Designing a helical minibinder against a bacterial carrier protein

The surface to be covered here is a narrow greasy strip on a small helical protein, hemmed in by serines and by charged side chains of both signs. A binder has to bury enough hydrophobic surface to hold on, yet meet the polar rim without stranding a greasy or charged group where it does not belong. The target is a carrier domain-containing protein from unclassified Azospirillum; carrier proteins of this family typically hold their cargo on a flexible arm attached to a conserved serine. The structures are modelled, and each verdict on binding is computed from how a structure prediction model rates the interface; nothing here is measured.

Target sequence: MAVIRQVEAAIRTALFDPDILVDEQTTAADVDGWDSLSHVRIILEIEKRLGISIDGSEASYVKTVGELVDLIGRILSRSGKVIQR

Starting binder, a 93-residue minibinder: HNKKNKEKKEELLKIVEQIIEVLKEIIKEVSDEKLKEKFKNLLNLFEPFRDKVKKDEDMDASLEAIIEALRKIGPDQHKLLFLLLEFFRILQQ

Modelled complex:
């Protein structure tokens, strides 16, 4: 499954909203319920689903879902995993 | 054995102290009074939470209040978000 679809699934899980759709330009402001609590939950859910650790300092530079996807891709590449964007 | 609980308690107290200090910094820097009040409210929730952790008291109600307050704060304070990630990672242990 492409990384952006896994991020979308994590957002849906963390916000309890199966209808959320995201694209690379989506920001937290575009998504109802994306606040400080759900931000933490989204990151933790991504970590669980993908078996990775996301450093909070790395995450601080992302402003869009696309940037989050790029960060995740870099982390997966460092672990030797095959990436499908 | 209480060794693992002591280590978790010490880690949690360290993170909570850092959260409290970052909140004090945010409150000084933010000029929007409505946003400042949200951070003041959050600070006033973390201080009694810290006390409950120190005393090994039931912190469930205090944690619920923190959780509700976090839902009112956007995810743009990067230092705070970093510490919140660590805070919740410890609680899930």
């Amino acid at each position: 499954m492409a990384v952006i679809r896994q991020v979308e699934a994590a957002i849906r899980t963390a916000l309890f909203d199966p209808d959320i759709l995201v694209d690379e330009q989506t920001t937290a402001a575009d998504v109802d319920g994306w606040d400080s609590l759900s931000h933490v939950r989204i990151i933790l859910e991504i970590e669980k689903r993908l078996g990775i650790s996301i450093d909070g300092s790395e995450a601080s530079y992302v402003k869009t879902v696309g940037e989050l996807v790029d960060l995740i891709g870099r982390i997966l590449s460092r672990s030797g995993k095959v990436i499908q964007r | 054995h209480n060794k693992k609980n002591k280590e978790k308690k010490e880690e949690l107290l360290k993170i909570v102290e850092q959260i409290i200090e970052v909140l004090k910094e945010i409150i000084k820097e933010v000029s929007d009074e409505k946003l400042k009040e949200k951070f003041k409210n959050l600070l006033n929730l973390f201080e009694p939470f810290r006390d409950k952790v120190k005393k090994d008291e039931d912190m469930d109600a205090s944690l619920e209040a923190i959780i509700e307050a976090l839902r009112k704060i956007g995810p743009d304070q990067h230092k705070l978000l970093f510490l919140l990630l660590e805070f919740f990672r410890i609680l899930q242990q």

On the target, Leu37, Val40, Ile43 and Leu44 form the greasy strip. Ser36, His39, Gly56, Ser57 and Ser60 lie around it, with Asp35, Arg41 and Glu47 supplying charge. The binder meets this site with helix 3, helix 4 and the loop between them. In the starting model, binder Ile73 and Gly74 make backbone hydrogen bonds to target Ser36, while binder Arg89 forms a salt bridge with target Glu47. The starting binder is the first template, and each trial below makes one change to the template of the moment.

Trial 1 makes the change Leu85→Gln in helix 4 of the binder. Leu85 packs against target Ile43 and Leu44, within the greasy strip. The change is predicted to be severely harmful, and the template stays as it is. The model no longer settles on a trustworthy placement, so there are no new contacts to read. A likely reason is that glutamine brings a polar group to a place that offers it only hydrophobic neighbours.

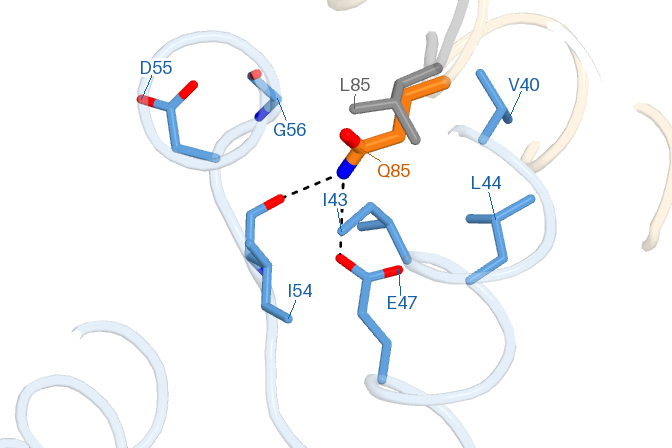
Leu85→Gln on the binder, shown with target residues Val40, Ile43, Leu44, Glu47, Ile54, Asp55 and Gly56. Here and below, any dashes link polar atoms that lie close in one sampled model; the text goes by what most predictions agree on, which may be fewer bonds.

Trial 2 turns to helix 3 with Leu70→Tyr. The leucine rests on target Leu37, at one end of the same strip. This variant is a much poorer predicted binder, so Leu70 is kept. Again the predicted complex is too uncertain to say where the new side chain goes. Tyrosine is bulkier than leucine and carries a hydroxyl, and either property may be unwelcome here; the trial cannot separate them.

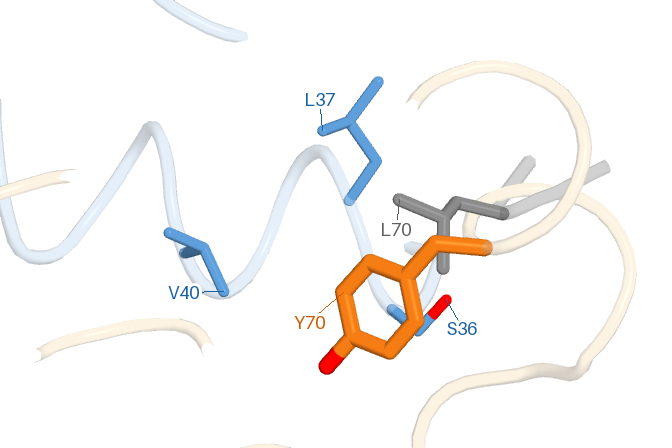
Leu70→Tyr on the binder, near target residues Ser36, Leu37 and Val40.

Trial 3 stays in helix 3 and makes the change Ile67→Glu. Ile67 also touches target Leu37, but target Arg41 is close by. The change is expected to help binding by a wide margin, and Glu67 enters the template. The new side chain still packs against Leu37 and adds a salt bridge with Arg41. Elsewhere, binder Phe82 gains contact with target Ser57, while binder Arg71 now sits close to Arg41, a pairing of like charges. The gain probably reflects a polar side chain suiting this mixed, partly charged spot better than a purely greasy one.

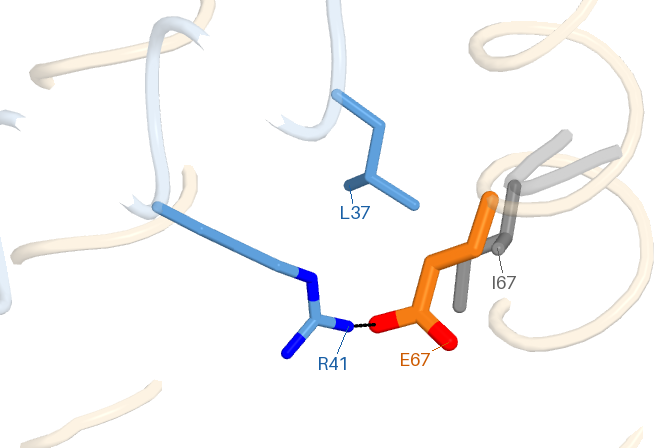
Ile67→Glu on the binder, beside target residues Leu37 and Arg41.

Trial 4 makes the change Phe88→Ile in helix 4. The phenylalanine packs against target Leu37 and Val40, in the middle of the hydrophobic strip. Predicted binding suffers badly, and the template keeps Phe88. Isoleucine still reaches Val40 and picks up Leu44, but it loses Leu37. Both side chains are hydrophobic, so the likelier problem is the loss of size and of the flat aromatic ring.

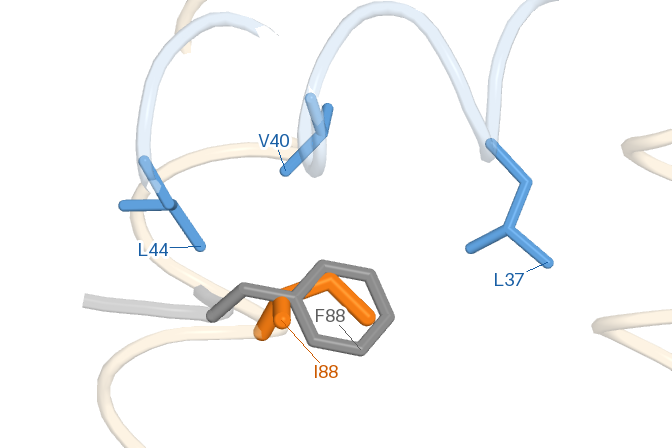
Phe88→Ile on the binder, with target residues Leu37, Val40 and Leu44.

Trial 5 moves to the loop between the helices, with Pro75→Asn. In this template the proline packs against target Asp35 and His39. The change is predicted to be harmful, though less drastically than the losses above, and Pro75 remains. Asparagine gains a hydrogen bond to His39 and keeps its packing there, but gives up Asp35. Nearby, the backbone hydrogen bond from binder Gly74 to Ser36 disappears, as does the packing of Leu70 on Ser36; binder Arg89 gains contact with Leu44. One new polar contact apparently does not repay the loss of a compact nonpolar side chain.

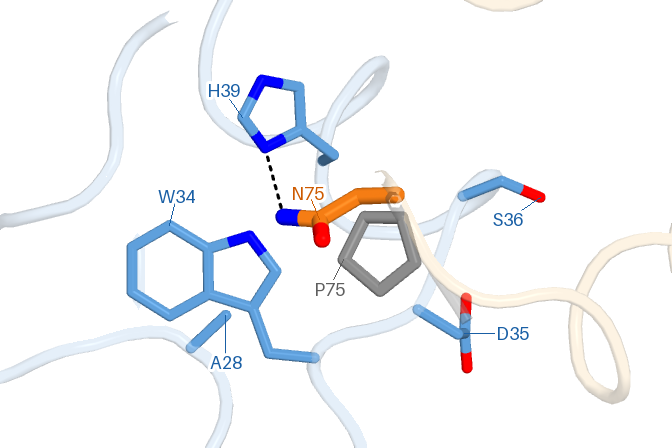
Pro75→Asn on the binder, near target residues Ala28, Trp34, Asp35, Ser36 and His39.

Trial 6 makes the change His78→Pro, near the start of helix 4. The histidine side chain hydrogen-bonds to the backbone of target Ser60 and packs against Ser60 and Tyr61. The variant is a better predicted binder, and Pro78 joins the template. It keeps the packing on both residues but loses the side-chain hydrogen bond. The contacts therefore do not explain the gain; proline's stiffness, which could hold this end of the helix ready for binding, is one possibility.

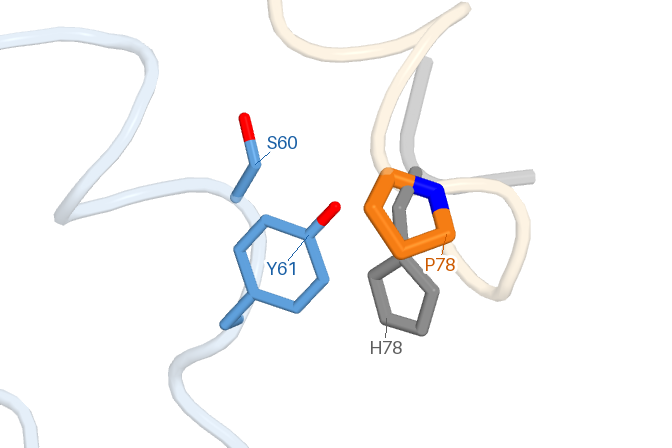
His78→Pro on the binder, facing target residues Ser60 and Tyr61.

Trial 7 makes the change Arg71→Lys in helix 3. The arginine packs against target Asp35 and Leu37. The swap is predicted to be harmless, with no real movement either way, so the template is unchanged. Lysine touches the same two residues, although the salt bridge between binder Glu67 and target Arg41 is missing from this model. Keeping a long, positively charged side chain beside Asp35 is probably what makes the two interchangeable.

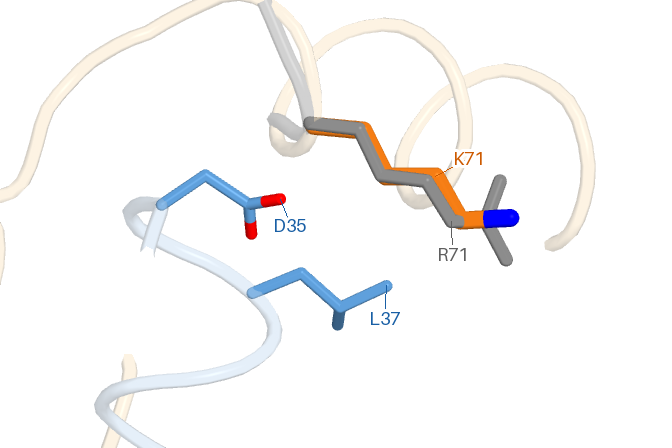
Arg71→Lys on the binder, with target residues Asp35 and Leu37.

Trial 8 makes the change Leu81→Asn in helix 4. Leu81 lies over target Ser36 and His39, on the polar side of the site. Binding is expected to be about the same, and the leucine stays. Asparagine keeps His39 but not Ser36. Binder Leu70 gains a backbone-to-backbone hydrogen bond with Ser36, while the Glu67 salt bridge with Arg41 is absent. With polar neighbours on the target, a polar side chain seems to be tolerated here.

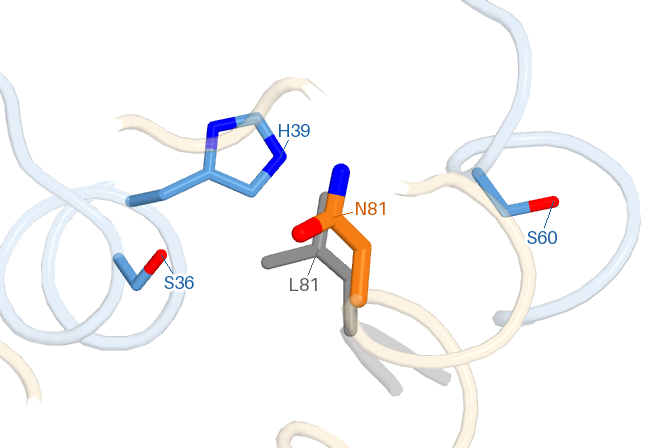
Leu81→Asn on the binder, near target residues Ser36, His39 and Ser60.

Trial 9 tries the same position with Leu81→Phe, again replacing a leucine that touches Ser36 and His39. The larger side chain is predicted to make little difference, and the template does not move. Phenylalanine spreads over His39, Val40, Ile43, Ala59 and Ser60, leaving Ser36. That broader contact brings no predicted benefit, perhaps because this spot has room for bulk without depending on it.

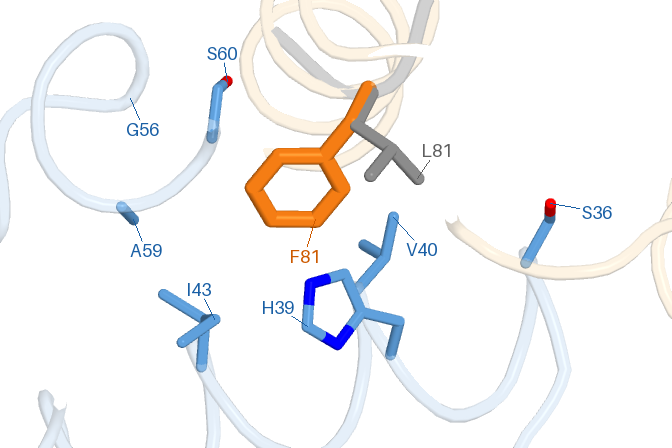
Leu81→Phe on the binder, with target residues Ser36, His39, Val40, Ile43, Gly56, Ala59 and Ser60.

Trial 10 makes the change Phe82→Ala, one residue further along helix 4. Phe82 packs against target Gly56 and Ser57, and its backbone hydrogen-bonds to Ser60. The change is predicted to be helpful, and Ala82 is carried forward. Alanine still rests on Gly56, but the Ser57 packing and the backbone hydrogen bond are gone; binder Leu81 gains contact with Ser60. Fewer contacts at this residue accompany a better prediction, which may mean that the large ring was crowding a place suited to a small side chain.

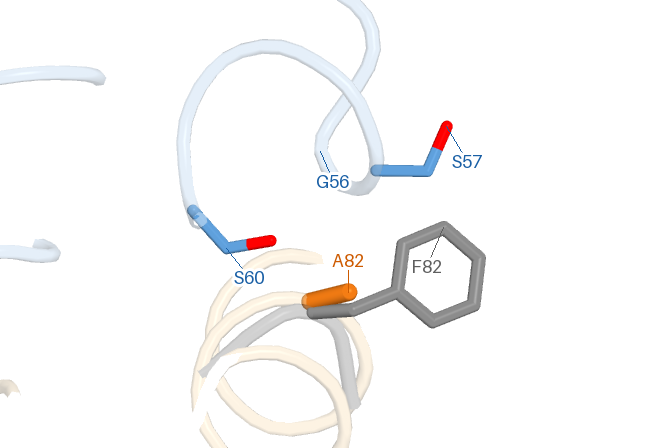
Phe82→Ala on the binder, beside target residues Gly56, Ser57 and Ser60.

Trial 11 returns to the loop with Pro75→Val. The proline now packs against target Ala28, Asp35 and His39. Valine is an even trade in the prediction, and the template keeps its proline. It touches the same three residues; binder Ile73 gains packing on Ser36, and Leu81 loses Ser60. A compact nonpolar side chain seems to be enough here, whether or not it is proline.

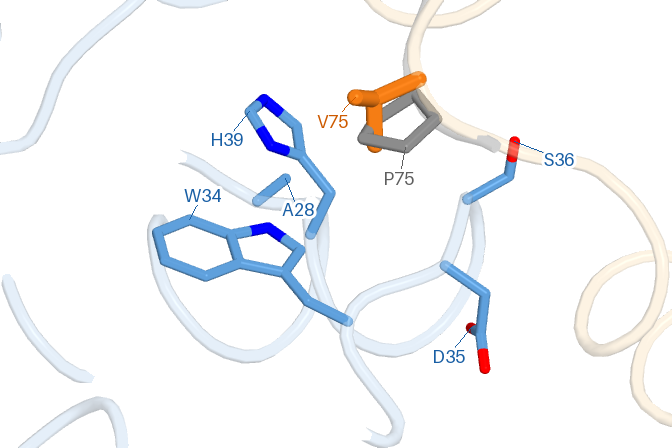
Pro75→Val on the binder, near target residues Ala28, Trp34, Asp35, Ser36 and His39.

Trial 12 makes the change Leu81→Glu. In the current template the leucine packs against target Ser36, His39 and Ser60. Even a negative charge is predicted to be harmless here, but it offers no gain, so Leu81 stays. Glutamate hydrogen-bonds to Ser36 and still packs on Ser36 and His39, without Ser60. Meanwhile, backbone hydrogen bonding from binder Ile73 and Gly74 to Ser36 is reduced, though Ile73 gains packing there. The new polar contact may simply offset what is lost around it.

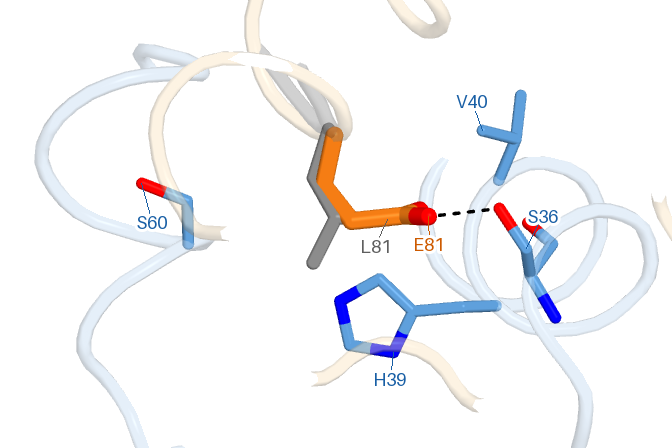
Leu81→Glu on the binder, with target residues Ser36, His39, Val40 and Ser60.

Trial 13 makes the change Lys6→Arg in helix 1. Lys6 has no steady contact with the target. Predicted binding is essentially unchanged, and the lysine remains. Arginine makes no steady contact either, and the only shift noted is the loss of Leu81 packing on Ser60. Swapping one positive side chain for another away from the interface gives little reason to expect an effect.

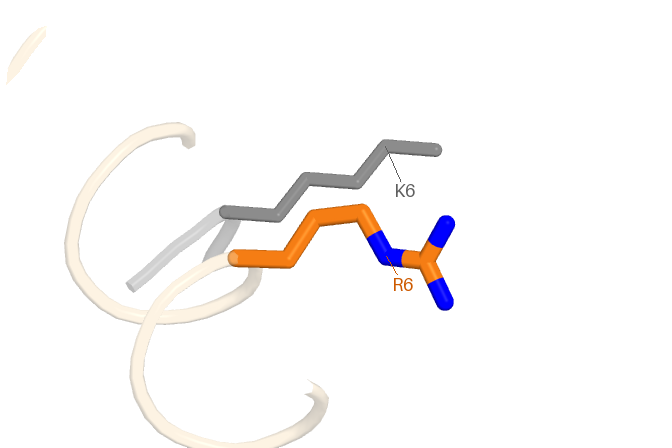
Lys6→Arg on the binder, at a position with no target residue nearby.

Trial 14 makes the change Leu85→Trp in helix 4. The leucine still packs against target Ile43 and Leu44. Tryptophan is expected to hurt binding severely, and Leu85 is retained. The big ring does reach more of the target, touching Val40, Ile43, Leu44, Glu47 and Gly56. However, binder Ala82 shifts from Gly56 to Ser57, and the Arg89 side chain loses its hydrogen bond to the backbone of Ile54. The likely trouble is bulk: a side chain this large seems to disturb its neighbours.

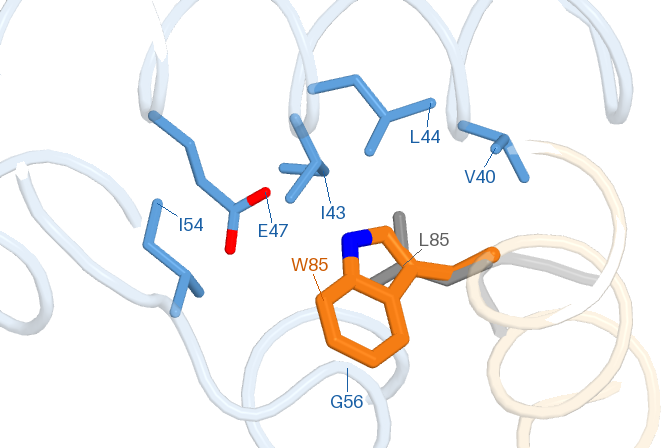
Leu85→Trp on the binder, among target residues Val40, Ile43, Leu44, Glu47, Ile54 and Gly56.

Trial 15 repeats Arg71→Lys, now with Pro78 and Ala82 in the template. Arg71 packs against target Asp35 and Leu37 and lies close to the like charge of Arg41. Once more the exchange is predicted to be neutral, and arginine stays. Lysine keeps both packing contacts and is no longer noted as crowding Arg41, while Leu81 loses Ser60. Easing that repulsion evidently counts for little in the prediction, perhaps because both side chains keep their positive charge near Asp35.

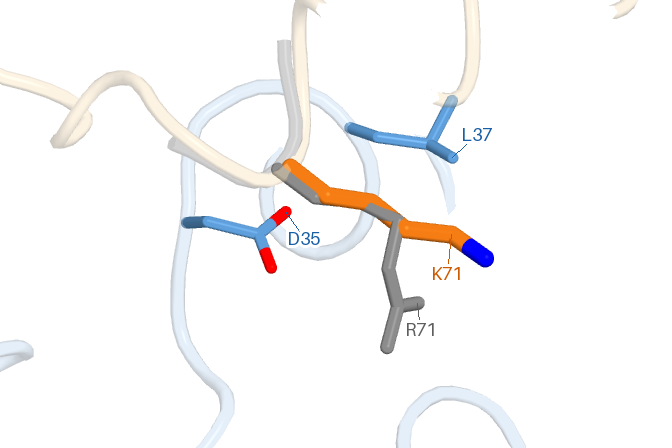
Arg71→Lys on the binder in the updated template, with target residues Asp35 and Leu37.

Trial 16 makes the change Glu67→Gln in helix 3. The glutamate packs against target Leu37 and forms the salt bridge with Arg41. Glutamine is predicted to do about as well, so the template keeps Glu67. The packing on Leu37 survives, but the salt bridge does not. The charge therefore seems less important than having a polar side chain that can still lie against Leu37.

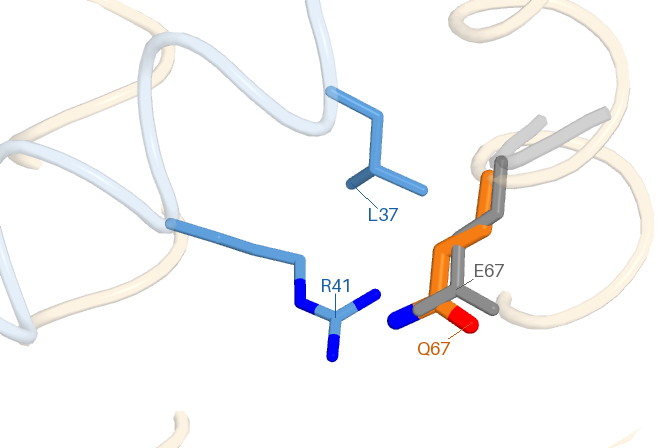
Glu67→Gln on the binder, beside target residues Leu37 and Arg41.

The best design overall is the template that emerges from trial 10, carrying Ile67→Glu, His78→Pro and Phe82→Ala. It is a far better predicted binder than the starting design, and its modelled interface is confident.

Best binder: HNKKNKEKKEELLKIVEQIIEVLKEIIKEVSDEKLKEKFKNLLNLFEPFRDKVKKDEDMDASLEAIEEALRKIGPDQPKLLALLLEFFRILQQ

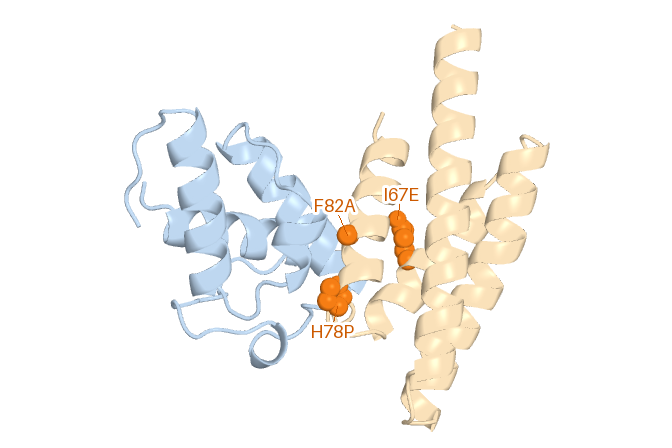
The whole complex, with the target in pale blue, the binder in pale orange and the side chains changed from the start as orange spheres.

What this target appears to want is a snug hydrophobic core with a more forgiving edge. The predictions favor leucine at binder position 85, against Ile43 and Leu44: both a polar and a much larger replacement are costly. They favor phenylalanine at 88, over Leu37 and Val40, where isoleucine falls short, and leucine at 70, where tyrosine is the only alternative tried. Position 75 wants something compact and nonpolar, with proline and valine about equal and asparagine worse.

Around that core, position 67 favors a polar side chain that can lie against Leu37 near Arg41. Glutamate and glutamine perform alike, so the salt bridge looks optional. Position 82 favors small alanine over phenylalanine beside Gly56, and position 78 favors proline over histidine, for reasons the contacts leave open. Position 71 accepts either arginine or lysine near Asp35, and position 81 tolerates polar, charged and aromatic side chains alike, so neither is an obvious source of improvement. The backbone hydrogen bonds from Ile73 and Gly74 to Ser36, and the Arg89 salt bridge with Glu47, belong to the best model, but those residues are never changed, so their importance is untested.

The things to avoid are polar groups buried against Ile43 and Leu44, oversized rings at 82 or 85, and the assumption that more contact means better binding: the tryptophan at 85 touches more of the target and is still predicted to be much worse.